Variants of a minibinder against an Aquifex aeolicus core-binding domain

The target is the core-binding (CB) domain of the probable integrase/recombinase aq_aa09 from Aquifex aeolicus.

Target sequence: MEHFIDTYLYELRKVRDEKTIKKKEYLLKHLQDYSEDLPAFDQSEIFSFYEYLKNKNLKETTIRDILKEVRLFYEWLQ

Starting minibinder sequence: MKLSEIRKLLYSLDASADVLKELVALLLGGFFNPDEYKKFKEGDEVFSKIRGRWISRKEFIEEAVREYEEALRRRQ

Structure prediction before any mutation:
Amino acid sequence: MEHFIDTYLYELRKVRDEKTIKKKEYLLKHLQDYSEDLPAFDQSEIFSFYEYLKNKNLKETTIRDILKEVRLFYEWLQ
Amino acid sequence: MKLSEIRKLLYSLDASADVLKELVALLLGGFFNPDEYKKFKEGDEVFSKIRGRWISRKEFIEEAVREYEEALRRRQ
Repeated sequence: MEHFIDTYLYELRKVRDEKTIKKKEYLLKHLQDYSEDLPAFDQSEIFSFYEYLKNKNLKETTIRDILKEVRLFYEWLQ
Repeated sequence: MKLSEIRKLLYSLDASADVLKELVALLLGGFFNPDEYKKFKEGDEVFSKIRGRWISRKEFIEEAVREYEEALRRRQ
């Protein structure tokens, strides 16, 4: 998981500025902390990840941003 | 997951419309484009670019479930 996210961010760095990449890295760290070994993100895992984020006492806007970045990452993986 | 289970879970969520939109996009694996929907600061409604009007949370969930069911049927 961590290597795929690092590769994703490395390729994005070619077309996005450093500030944007740092923000994406921060948001995607929540996914890395949730599971180090989860290569597939099935429907039950999505609901479990959401519950994980709720328990971190994050603002709803932060949760929305995290979920968006996770979606973009998995779209890239495909 | 069964469609009925997904529907029940989506209705049980206390998430904001923006969070719900992104959760649905993840669940449907690209069959649902969250950029077709916007939410302004107030209320529990979602503006649908597809319909050109505000729709309720219930309408949004049922639309997403229907799109997912239709997408599954097309792949078979």

Every structure and binding outcome described here is a computed prediction, and none has been measured.

Round 1. Within the binder, the p.Leu9Arg change increases its predicted affinity for the target. Leucine and arginine both rest against target Phe47 from this position in helix 1. Arginine may use its long aliphatic stem to cover the ring while leaving its charge exposed to water. Elsewhere, binder Met1 gains contact with target Ser44, and binder Pro34 eases away from target Arg71. The variant becomes the baseline, the design to which further mutations are made and compared.

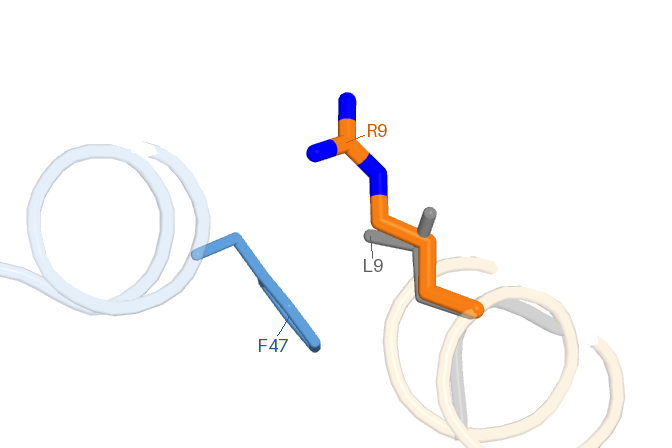
The p.Leu9Arg mutation, with the old side chain in gray, the new one in orange and target Phe47 in blue. These views use one predicted model apiece and draw its polar contacts as dashes; a bond that most other predictions lack is treated as absent in the text.

Round 2. The p.Leu10Tyr variant is predicted to bind the target far worse than the baseline. Tyrosine meets target Phe47 as leucine does, and the binder even adds a backbone hydrogen bond between its Asp14 and target Tyr50. The contacts do not explain the loss, though a larger, more polar side chain may fit poorly here. Leu10 stays.

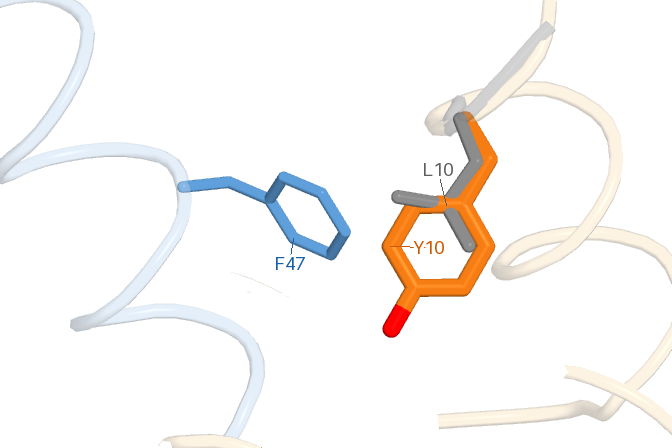
The p.Leu10Tyr mutation beside target Phe47.

Round 3. In the model, p.Ile6Phe seems to enhance affinity. This helix 1 position lies against target Gln43 before and after, while binder Tyr68 trades its hydrogen bond to Gln43 for a packing contact. The broader phenylalanine ring plausibly fills the space around the glutamine more fully. Phe6 joins Arg9 in the baseline.

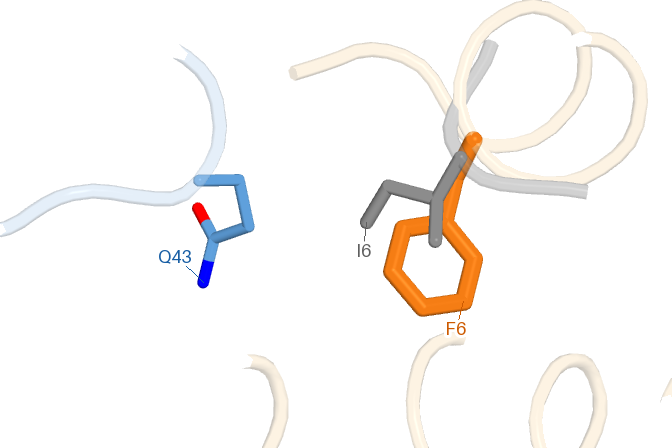
The p.Ile6Phe mutation beside target Gln43.

Round 4. Together, p.Lys39Val and p.Ala71Met appear to improve predicted binding to the target. Binder position 39, in a loop, makes no lasting target contact with either side chain. In helix 3, binder Ala71 also has none, whereas the longer methionine just grazes target Gln43. So light a touch explains little, and neither mutation can be credited alone. Both enter the baseline.

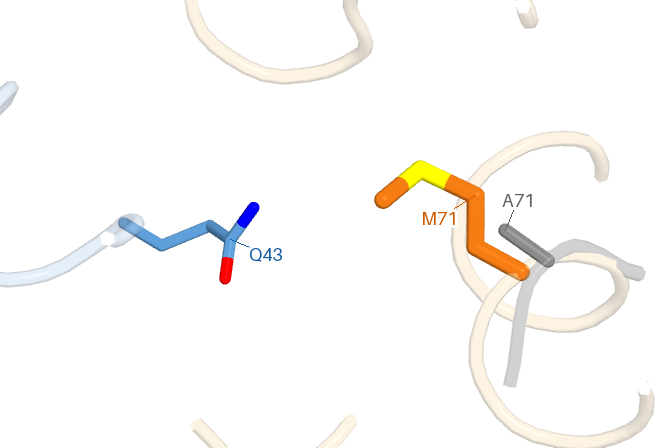
The p.Ala71Met mutation with target Gln43.

Round 5. Within the binder, the p.Leu27Ala change decreases its computed affinity for the target. Leu27, in helix 2, nestles against target Gln43, Ile46 and Phe47. Alanine preserves the backbone hydrogen bond with Gln43 but gives up that packing, which suggests that this largely hydrophobic patch needs a longer side chain to cover it. The baseline keeps Leu27.

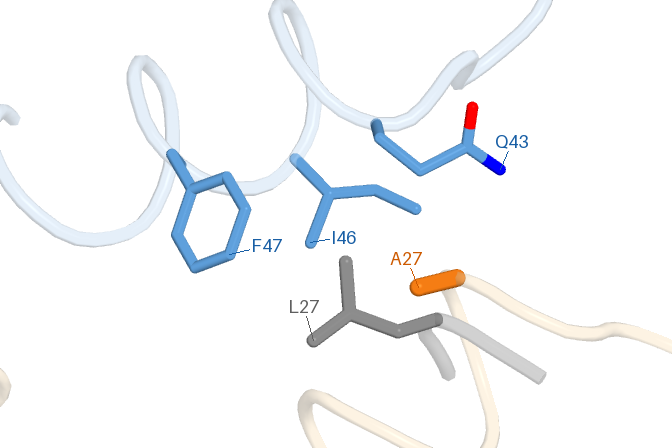
The p.Leu27Ala mutation with target Gln43, Ile46 and Phe47.

Round 6. For the variant carrying p.Ala15Val and p.Ala25Gly, modelled binding is worse. Valine turns the faint contact of binder Ala15 with target Tyr50 into a firm one, but binder Val19 loses its hold on target Tyr50 and Ile63. Binder position 25 only skims target Arg71 as either residue. The new valine may displace Val19, or glycine may loosen helix 2; the pair cannot separate these effects. Neither is kept.

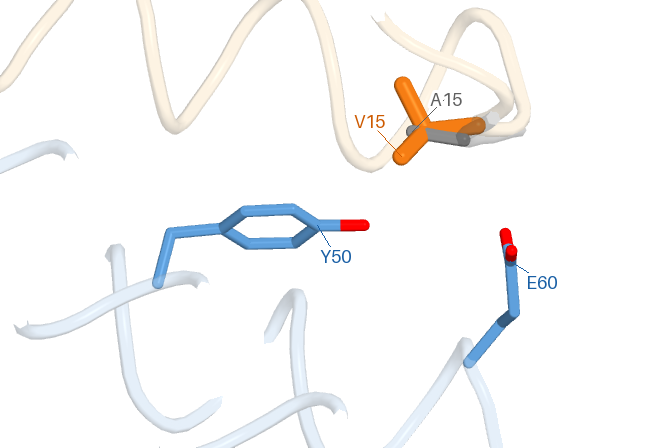
The p.Ala15Val mutation with target Tyr50 and Glu60.

Round 7. The combination of p.Arg9Lys and p.Leu23Trp seems to diminish predicted affinity greatly. Lysine maintains the arginine's contact with target Phe47. Binder Leu23 sits against target Tyr50 and Leu67, and tryptophan extends this reach to Ile46 and Phe47. However, binder Leu10 and Leu27 both lose Phe47, and Leu27 also loses its backbone hydrogen bond with target Gln43. The bulky indole probably crowds out its neighbours, although the lysine may contribute to the loss. The baseline is unchanged.

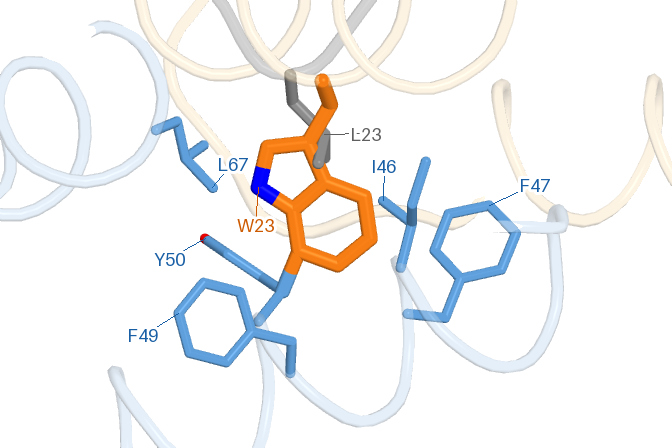
The p.Leu23Trp mutation among target Ile46, Phe47, Tyr50 and Leu67.

Round 8. Paired, p.Glu22Ser and p.Leu23Val appear to have little effect on computed binding. Binder Glu22 lies along target Leu67 and Lys68 and forms a salt bridge with target Arg71; serine retains only Leu67. Valine at binder position 23 keeps target Tyr50 but no longer reaches Leu67. Meanwhile, binder Asp14 gains a backbone hydrogen bond with Tyr50 and a salt bridge with target Lys54, which may offset the losses. Neither mutation is adopted.

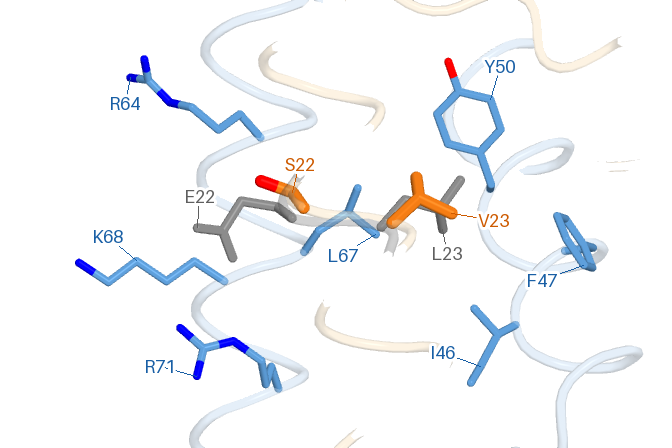
The p.Glu22Ser and p.Leu23Val mutations with target Tyr50, Leu67, Lys68 and Arg71.

Round 9. Within the binder, the p.Ser16Asn and p.Glu22Gln changes do not appreciably alter its predicted affinity. Asparagine keeps the packing and backbone hydrogen bond with target Glu60 but lacks the serine's additional hydrogen bond. Glutamine stays against target Lys68 while losing Leu67 and the Arg71 salt bridge. These polar links seem dispensable, perhaps because water competes for them. The baseline stands.

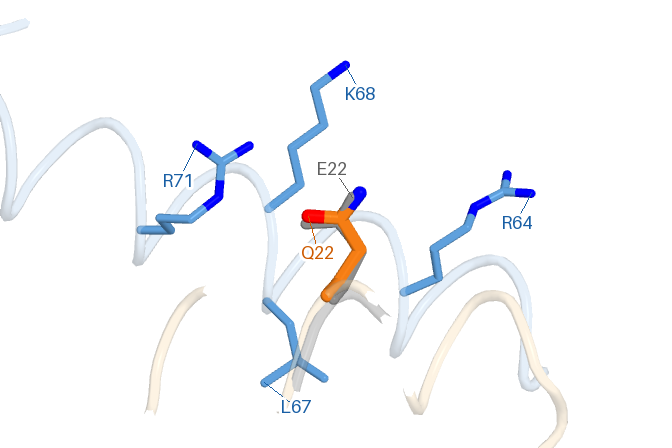
The p.Glu22Gln mutation with target Arg64, Leu67, Lys68 and Arg71.

Round 10. The p.Leu27Lys variant is expected to bind the target worse. Lysine reproduces the leucine's contacts with target Gln43, Ile46 and Phe47, including the backbone hydrogen bond. Around it, binder Met1 and Phe6 slip off Gln43, and binder Leu26 parts from target Phe41. Length alone is apparently insufficient, and a charge beside this hydrophobic patch is likely costly. Leu27 remains.

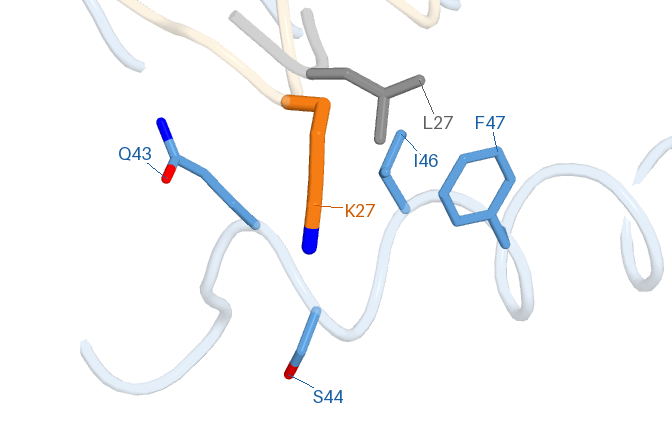
The p.Leu27Lys mutation with target Gln43, Ser44, Ile46 and Phe47.

Round 11. Combining p.Leu27Ala with p.Lys58Glu seems to diminish modelled affinity. Here alanine holds the backbone hydrogen bond with target Gln43 and touches Ile46, but lacks the leucine's packing against Gln43 and Phe47. Binder position 58, in helix 3, has no persistent target contact with either charge. Because p.Leu27Ala alone is unfavorable in round 5, it is the likelier cause. Both mutations are set aside.

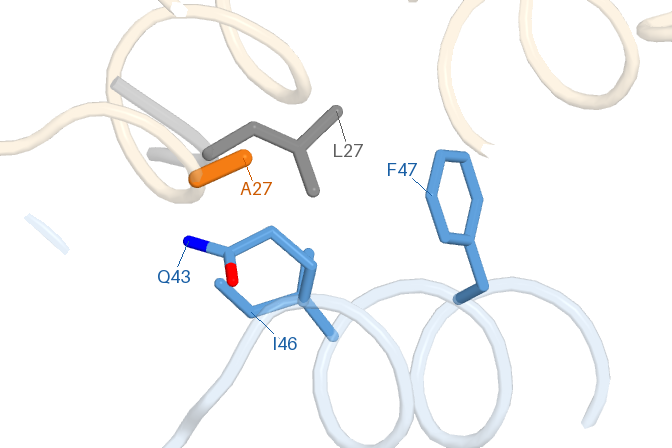
The p.Leu27Ala mutation beside target Gln43, Ile46 and Phe47.

Round 12. Together, p.Leu26Val and p.Pro34Glu appear to impair predicted binding severely. Binder Leu26, in helix 2, fits against target Phe41, Ile46, Val70 and Arg71. Valine loses Phe41 and Val70 and picks up Leu67. Binder Pro34 only brushes Arg71, whereas glutamate forms a salt bridge with it. A short, branched valine may underfill the hydrophobic site, though removing proline could also unsettle its loop. The baseline keeps both original residues.

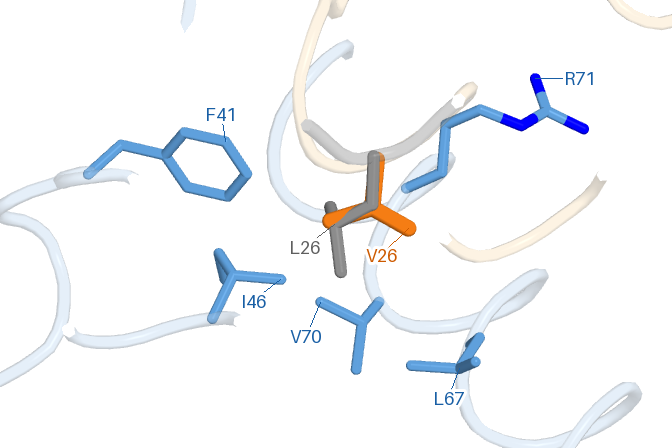
The p.Leu26Val mutation among target Phe41, Ile46, Leu67, Val70 and Arg71.

Round 13. Within the binder, the p.Leu27Met change leaves its computed affinity about the same. Methionine matches the leucine's contacts with target Gln43, Ile46 and Phe47, although binder Leu26 loses touch with target Phe41. Taken with the alanine and lysine variants, this suggests that the site needs a side chain that is both sizeable and nonpolar. With no clear gain, Leu27 is retained.

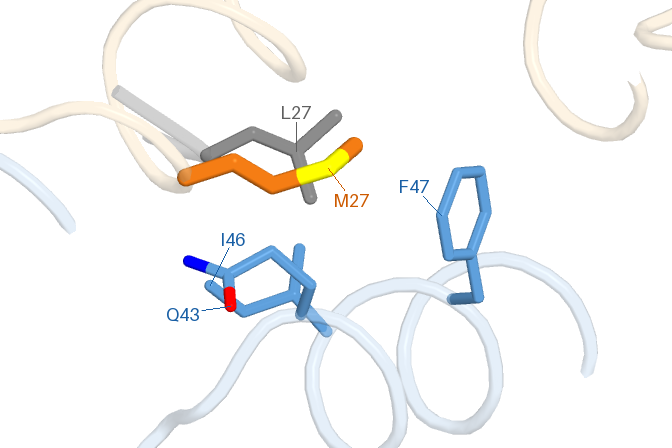
The p.Leu27Met mutation with target Gln43, Ile46 and Phe47.

Round 14. For the variant with p.Glu22Arg and p.Leu23Val, predicted binding is essentially no different. Arginine lies along target Leu67 and Lys68 as glutamate does, but forfeits the Arg71 salt bridge and brings a positive charge near Lys68. Valine again keeps target Tyr50 and loses Leu67. As in round 8, binder Asp14 gains potentially compensating links to target Tyr50 and Lys54. Even charge reversal seems tolerated in this pairing, but the baseline does not change.

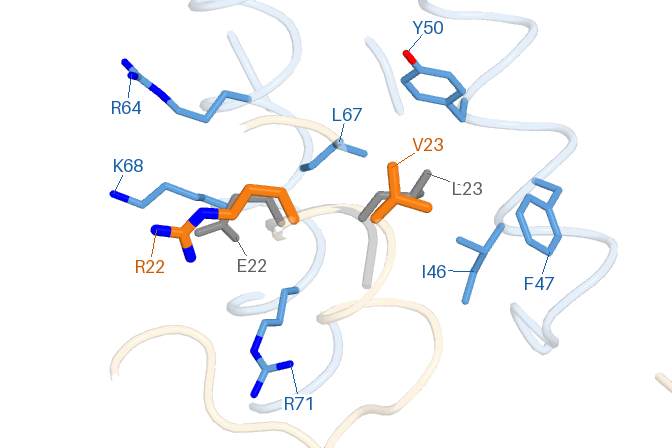
The p.Glu22Arg and p.Leu23Val mutations with target Tyr50, Leu67, Lys68 and Arg71.

Round 15. The pair p.Asp14Asn and p.Leu23Arg seems to diminish predicted affinity sharply. In the baseline, binder Asp14 makes a backbone hydrogen bond with target Lys54, and binder Leu23 contacts target Tyr50 and Leu67. The variant cannot be placed reliably on the target, so its contacts are unknown. Burying a charge in the hydrophobic centre is a plausible cause, but the asparagine cannot be ruled out. Neither mutation is carried forward.

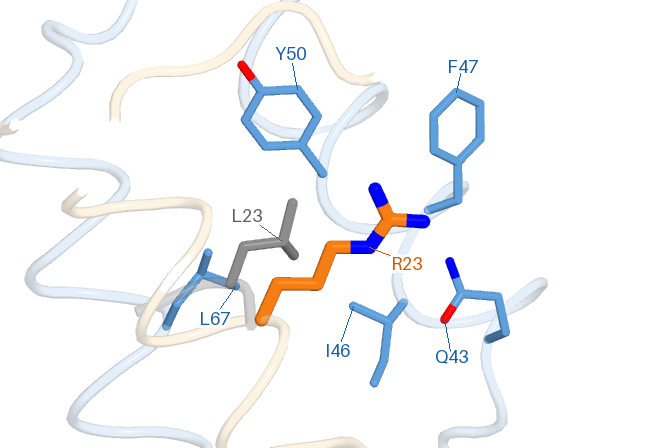
The p.Leu23Arg mutation with target Ile46, Phe47, Tyr50 and Leu67.

Round 16. Jointly, p.Val19Tyr and p.Pro34Arg appear to impair modelled binding. Like valine, tyrosine contacts target Tyr50, Glu60, Ile63 and Arg64, but binder Ser16 loses its backbone hydrogen bond with Glu60. Arginine at binder position 34 presses against target Arg71, which proline scarcely reaches. Crowding by the tyrosine, repulsion between the arginines, or both could be responsible. The baseline is retained.

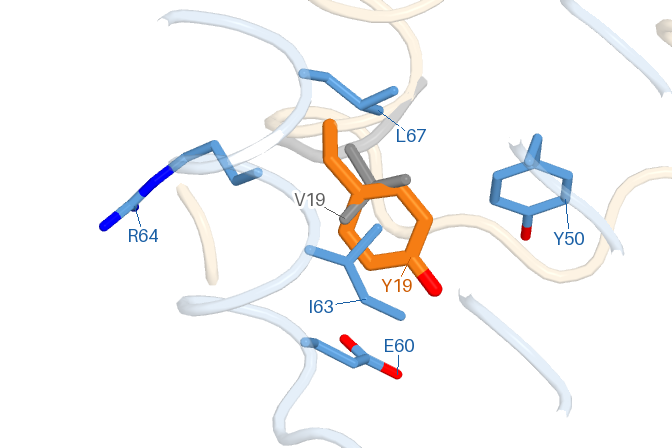
The p.Val19Tyr mutation among target Tyr50, Glu60, Ile63 and Arg64.

The best design overall is the baseline from round 4, carrying p.Ile6Phe, p.Leu9Arg, p.Lys39Val and p.Ala71Met. It is predicted to bind far better than the starting design, and its interface is modelled with confidence.

Final sequence: MKLSEFRKRLYSLDASADVLKELVALLLGGFFNPDEYKVFKEGDEVFSKIRGRWISRKEFIEEAVREYEEMLRRRQ

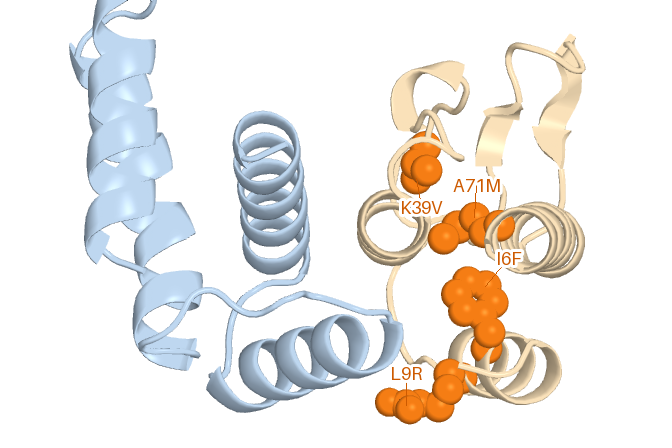
The whole final complex, with the target in pale blue, the binder in pale orange and the side chains that differ from the start as orange spheres.

Against this target, the predictions favor a nonpolar face on binder helix 2, formed by Val19, Leu23, Leu26 and Leu27, covering the target surface around Ile46, Phe47, Tyr50, Ile63, Leu67 and Val70. The evidence is clearest at binder position 27, where leucine or methionine serves better than alanine or lysine. Paired mutations suggest, less firmly, keeping valine at 19, leucine at 26 and either leucine or valine at 23.

On binder helix 1, the predictions favor Phe6 against target Gln43, and Arg9 and Leu10 against target Phe47. Binder Val39 and Met71 are supported only as a pair. Binder positions 16 and 22 accept other polar side chains in the combinations tried, and the salt bridge to target Arg71 appears optional.

The predictions argue against tyrosine at binder position 10. Subject to the uncertainty of paired mutations, they also disfavor tryptophan or arginine at 23, a shorter side chain at 26, added bulk at 15 or 19, glycine at 25 and charged replacements for Pro34. Overall, they favor nonpolar side chains sized to fit the centre of the interface without displacing their neighbours.